# Editing a minibinder against 6-carboxy-5,6,7,8-tetrahydropterin synthase

The surface this binder covers runs from a patch of strands and loops, across a helix rich in charged and polar side chains, to a hydrophobic segment near the end of the chain. It belongs to 6-carboxy-5,6,7,8-tetrahydropterin synthase from a Planctomycetota bacterium. The binder has 67 residues arranged in three helices. All structures and binding changes here come from computer modelling, with nothing measured.

Target sequence: MDTFHERFSNLLDKQYFNFAAAHFLIFADGTREPLHGHNYRAELEIEGEDLDRAGLVADFIQVKPLFKRACDALDHKVLLPTHCAALRVAREGGSVTARWRDERFSFPEADVVLLELENTSSELLARHLCDETLTLLQQALPRLQLRRIAVSLSESPGQSARCERVRLSESDRPHLSTLAVPFTPRTFS

Starting binder: GFEDLREVLRQAREVMLILSRRGLYEAYLEFRRAAREVLLNPGDPEARRAASEAREDFRREVERVLR

Predicted starting complex, target first:
Amino acid sequence: MDTFHERFSNLLDKQYFNFAAAHFLIFADGTREPLHGHNYRAELEIEGEDLDRAGLVADFIQVKPLFKRACDALDHKVLLPTHCAALRVAREGGSVTARWRDERFSFPEADVVLLELENTSSELLARHLCDETLTLLQQALPRLQLRRIAVSLSESPGQSARCERVRLSESDRPHLSTLAVPFTPRTFS
Amino acid sequence: GFEDLREVLRQAREVMLILSRRGLYEAYLEFRRAAREVLLNPGDPEARRAASEAREDFRREVERVLR
């Protein structure tokens, strides 16, 4: 059908959606950049399937604290990826160590955030924030039916990385009967 | 080993986001916590046992939701 469709979204870009964090990338060739930090700025966009009875996608009073919580969890932290094969992370006493080749970092455990990411690029950090915020929204606002959620993350003015999740159309959804298969118990080898 | 655990945890997050249920979210959080302990303490057999149990608990929640 060739018609115009109405969609509503909210953009939340308050300046307190920020965090200061230290990190380093490990590049595709296996080399590591030096540890350094950024003052990150984040923005959240959400699009609902429908408006509520008051004509809102969602109540900003309820959404803002959840996104802020996701950002604040990264603030004043060293970010370490647990899914990076080149980086060996372990707990040693009250510290978290990260080893790359013959080099070693050690931080107090409280100063570290471990992220289930392959790297700590702005793109993957945006994915982390998008997933965490979606999770928080789903738990706090169970009646909210989101069509789309997106996070933009900037290390500096004028450039940003963006991650979005869009609710799949019926034809594109995975077959539900396969969802439990990856978690079938396995014997130790 | 660790690659398998990491991939299963990533898949669990995707399934949790797809199905969006409280019991599944709680099972996912426990699996994530237990998996993190394995990664931080690779020689600890109790951490591995706890992660295996949490993985199975998550599977059972998925099947319950799909029923």

Each variant is built on and compared with the reference, the best design so far, which at first is the starting binder.

Variant 1. The edit is Gln11 to Ala in the binder's first helix, where the glutamine rests against target Pro182 and Phe183. Predicted binding drops sharply. The variant cannot be placed on the target with confidence, so there are no new contacts to read. Alanine may be too short to cover the two rings.

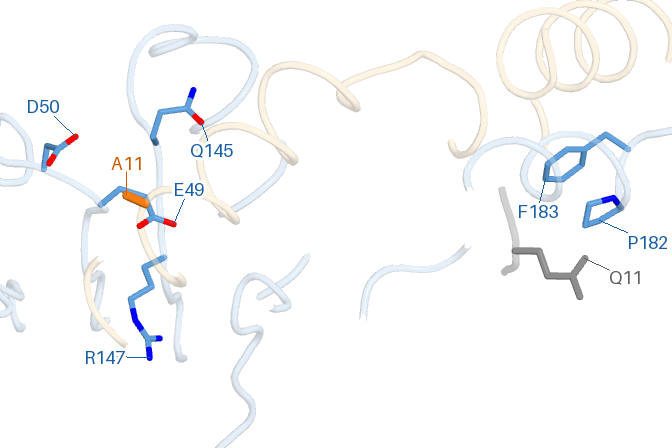
Binder Gln11 to Ala is overlaid on the reference pose near target Pro182 and Phe183, with the old side chain gray, the new one orange and target residues blue. Only one of the repeated predictions is pictured each time, with dashes for its possible hydrogen bonds; only those that persist from model to model count as bonds in the text.

Variant 2. Binder Ala12, which also lies against target Phe183, changes to Trp. The outcome is a large decline in predicted binding. No reliable bound arrangement emerges, perhaps because an indole cannot fit where a methyl group sits.

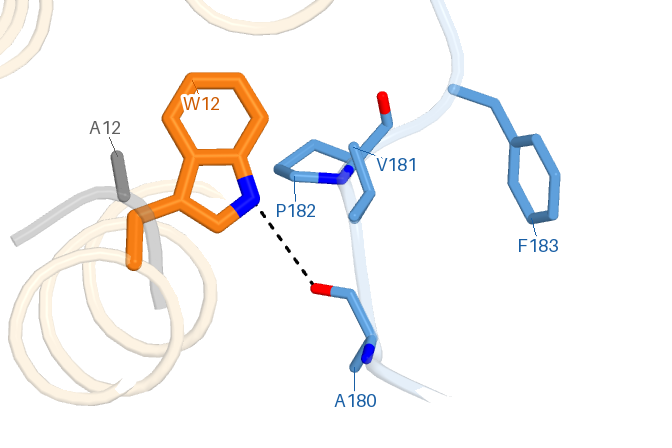
Binder Ala12 to Trp is shown with target Ala180 through Phe183.

Variant 3. Two binder edits come together, Arg6 to Tyr in the first helix and Glu37 to Tyr in the second. Arg6 hydrogen bonds with target Thr82 and His83, while Glu37 forms a salt bridge with target Arg91. This binder is predicted to stick far worse than the reference, and its placement is uncertain. Losing either set of polar contacts could be responsible.

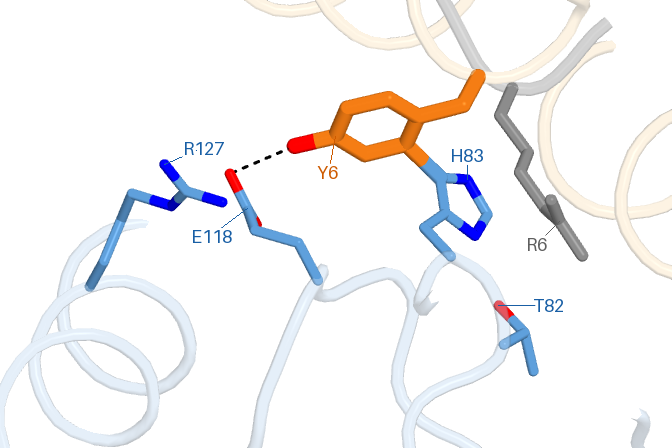
Binder Arg6 to Tyr is shown with target Thr82, His83, Glu118 and Arg127.

Variant 4. Ser52, in the binder's third helix, only grazes target Phe188 and changes to Asp. Predicted binding rises, and this variant becomes the reference. Asp52 has no lasting target contact, but binder Asp4 now meets target Phe188, and binder Arg55 settles against target Phe183. The benefit therefore seems indirect.

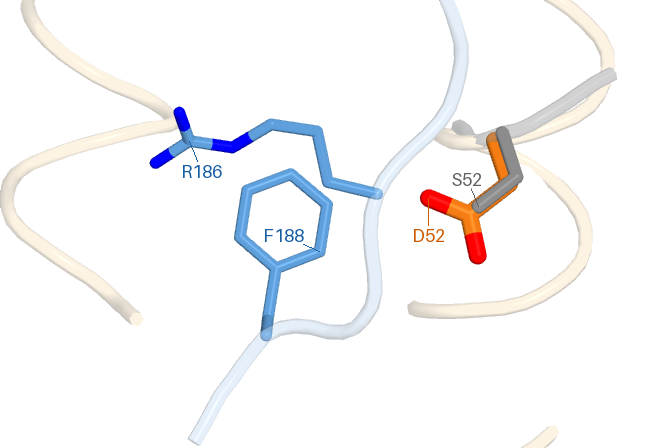
Binder Ser52 to Asp is shown with target Arg186 and Phe188.

Variant 5. The edit is Arg55 to Phe, one turn along the same helix. The arginine hydrogen bonds to the backbone of target Pro182, Phe183 and Thr184 and leans on Phe183 and Pro185. The computed result is a steep decline in binding, so Arg55 stays. Phe55 touches target Pro182 and Phe188, but its ring cannot donate those hydrogen bonds. Binder Val8 and Ala12 also lose target Phe183, suggesting that the arginine helps position this segment.

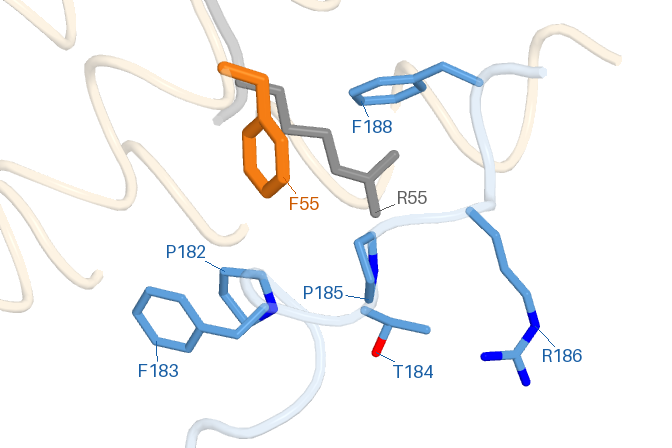
Binder Arg55 to Phe is shown with target Pro182 through Arg186 and Phe188.

Variant 6. Arg36, in the binder's second helix, changes to Phe. The arginine lies against target Leu114 and hydrogen bonds to its backbone. This binder is predicted to stick better than the reference and replaces it. Phe36 contacts target Thr82, Leu114 and Glu116, and the backbone of binder Arg10 gains a hydrogen bond to Glu116, although a few contacts elsewhere disappear. A broad ring probably covers this patch better than a flexible, charged chain.

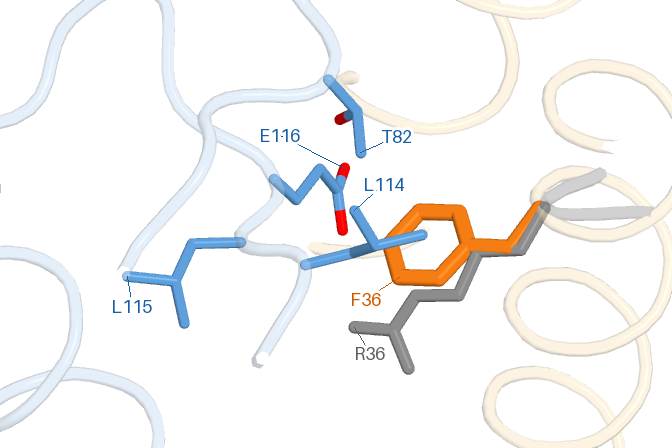
Binder Arg36 to Phe is shown with target Thr82, Leu114, Leu115 and Glu116.

Variant 7. The edit is Asp4 to Asn, early in the binder's first helix, where the aspartate now just brushes target Arg186. Modelled binding drops steeply, and Asp4 stays. Asn4 brushes the same residue, and binder Asn41 gains a hydrogen bond to target Arg91. These contacts do not explain the drop, though removing a negative charge near an arginine may contribute.

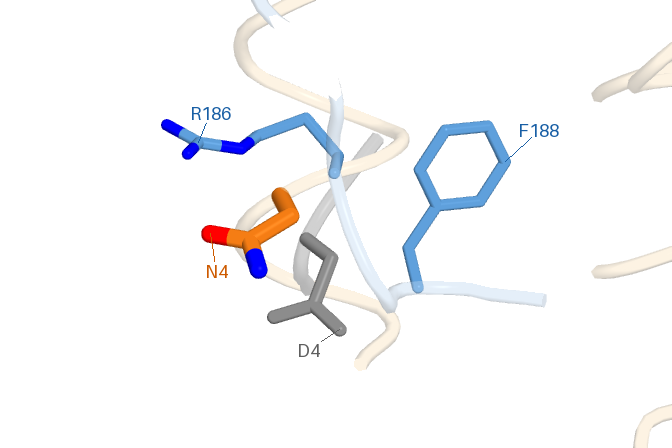
Binder Asp4 to Asn is shown with target Arg186 and Phe188.

Variant 8. The binder takes Tyr25 to Leu in its second helix and Pro42 to Leu in the following loop. Tyr25 rests on target Thr135 and Gln139, and Pro42 on target Ala90. The outcome is a large decline in predicted binding, so neither edit is kept. Neither leucine holds a target contact, and binder Leu17 loses its backbone hydrogen bond to target Gln138. Lost packing at either site, or a loop loosened without proline, could be the cause.

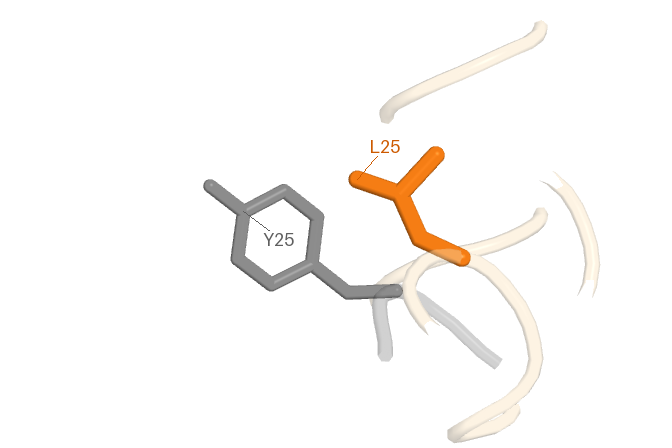
Binder Tyr25 to Leu is shown with the old binder overlaid on the new pose and no target residue near enough to draw.

Variant 9. Binder Phe36, which spans target Thr82, Leu114 and Glu116, changes to Ser. This binder is expected to stick far worse than the reference, so Phe36 remains. Serine makes no stable target contact, and the hydrogen bond from binder Arg10 to target Glu116 disappears. Together, Arg, Phe and Ser suggest that this position rewards coverage of the patch.

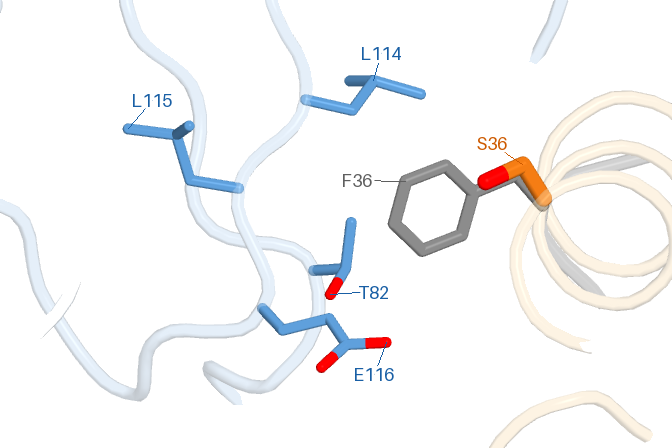
Binder Phe36 to Ser is shown with target Thr82, Leu114, Leu115 and Glu116.

Variant 10. The edit is Leu19 to Val at the end of the binder's first helix, where leucine sits against target Leu179. Predicted binding stays about level, and the reference keeps Leu19. Valine only skims target Leu176 and Leu179, so close packing here seems to add little.

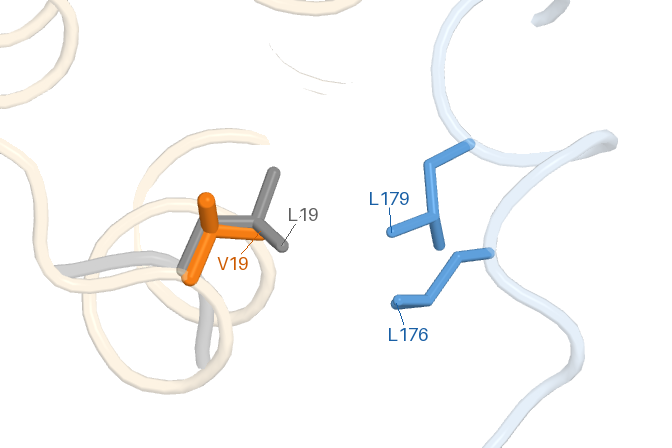
Binder Leu19 to Val is shown with target Leu176 and Leu179.

Variant 11. Arg22, early in the binder's second helix, lightly touches target Gln139 and changes to Val. The outcome for computed binding is a large decline, and the edit is set aside. The variant has no dependable bound position, which the loss of so faint a contact does not explain.

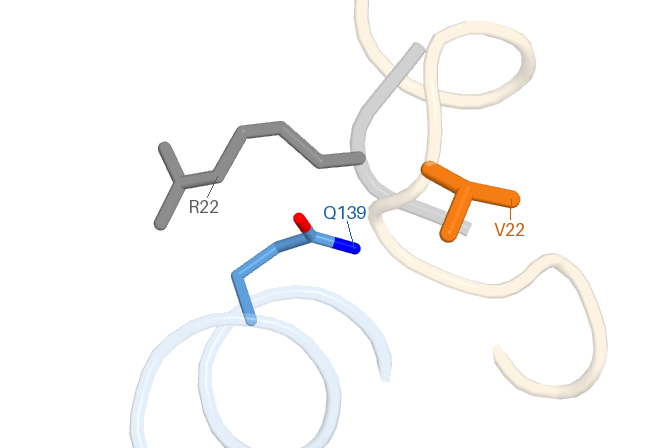
Binder Arg22 to Val is overlaid on the reference pose beside target Gln139.

Variant 12. The binder takes Val8 to Ala and Tyr25 to Thr. Val8, in the first helix, contacts target Phe183, while Tyr25 contacts target Thr135 and Gln139. This binder is predicted to stick better than the reference, and both edits carry forward. Ala8 still reaches Phe183, and Thr25 keeps Gln139. Binder Leu29 takes over from Met16 against target Thr135, and binder Ile18 and Asn41 gain hydrogen bonds to target Arg167 and Arg91, respectively. Smaller side chains may let the helices settle differently, but neither edit can be credited alone.

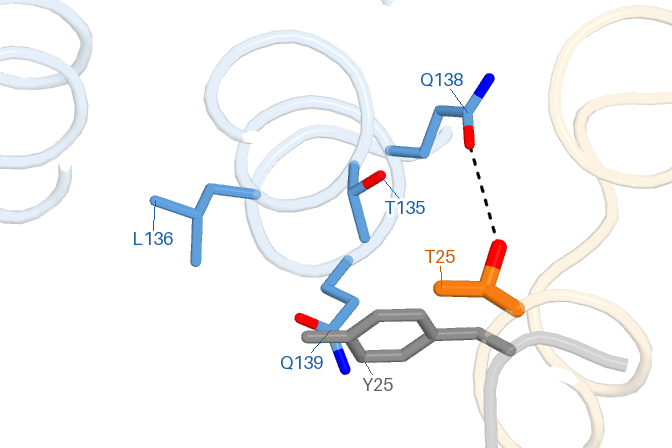
Binder Tyr25 to Thr is shown with target Thr135, Leu136, Gln138 and Gln139.

Variant 13. Arg22 to Val is now made in the updated reference, where the arginine lies against target Gln139 and hydrogen bonds to its backbone. Predicted binding stays roughly level, and Arg22 is retained. Val22 contacts target Gln138 and Pro142, which may offset the lost bond. Compared with variant 11, this suggests that an edit's effect depends on the rest of the binder.

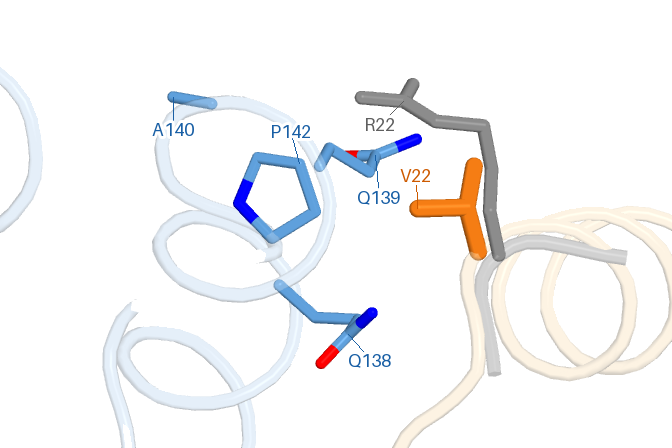
Binder Arg22 to Val is shown with target Gln138, Gln139, Ala140 and Pro142.

Variant 14. The binder's third helix takes Ala47 to Lys and Arg59 to Gln. Ala47 has no persistent target contact, and Arg59 grazes target Phe183. The outcome is essentially no change in predicted binding, so the reference stands. Lys47 also finds no steady partner, while Gln59 touches and hydrogen bonds with target Pro182 and Thr184. Such bonds may do little more than replace those made with water.

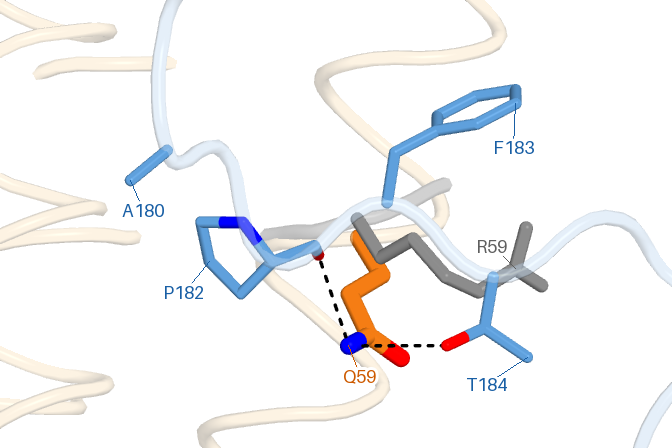
Binder Arg59 to Gln is shown with target Ala180, Pro182, Phe183 and Thr184.

Variant 15. Binder Arg59, at the fringe of target Phe183, changes to Gln on its own. This binder is predicted to stick about as well as the reference, which is unchanged. Gln59 again hydrogen bonds to the backbone of target Pro182. It thus seems unlikely that Lys47 masks a gain in variant 14.

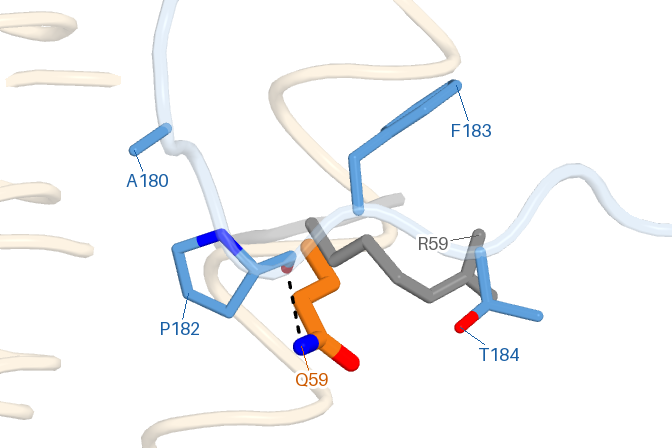
The single binder edit Arg59 to Gln is shown with target Ala180, Pro182, Phe183 and Thr184.

The best design overall is variant 12, which carries Val8 to Ala, Tyr25 to Thr, Arg36 to Phe and Ser52 to Asp. Its interface is modelled with confidence, and it is predicted to bind far better than the starting binder.

Final binder: GFEDLREALRQAREVMLILSRRGLTEAYLEFRRAAFEVLLNPGDPEARRAADEAREDFRREVERVLR

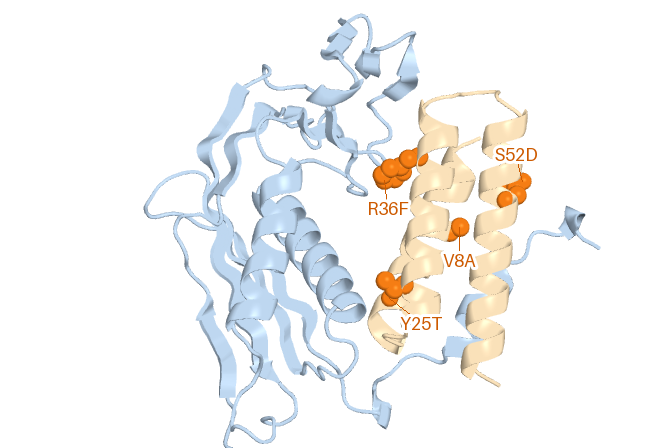
The whole final complex is shown with the target pale blue, the binder pale orange and side chains that differ from the start as orange spheres.

On the target's strands and loops, the predictions favor a broad hydrophobic side chain at binder position 36, with Phe the best of those tried. Binder Leu39 and Leu40 extend that packing. Along the target's polar helix and the nearby Arg165, the model places binder Leu17 and salt bridges from Arg13, Glu14 and Arg32. These supporting positions are untested by edits.

Around target Phe183, the predictions favor binder Gln11, a small residue at position 12 and Arg at 55. They also prefer Asp at 4 and 52, despite little direct contact, and Ala8 with Thr25 as a pair. Positions 19, 47 and 59 tolerate the edits tried, whereas Val22 is tolerated only alongside that pair. The predictions argue against Ala at 11, Trp at 12, Ser at 36, Phe at 55 and Asn at 4, as well as paired tyrosines at 6 and 37 or paired leucines at 25 and 42.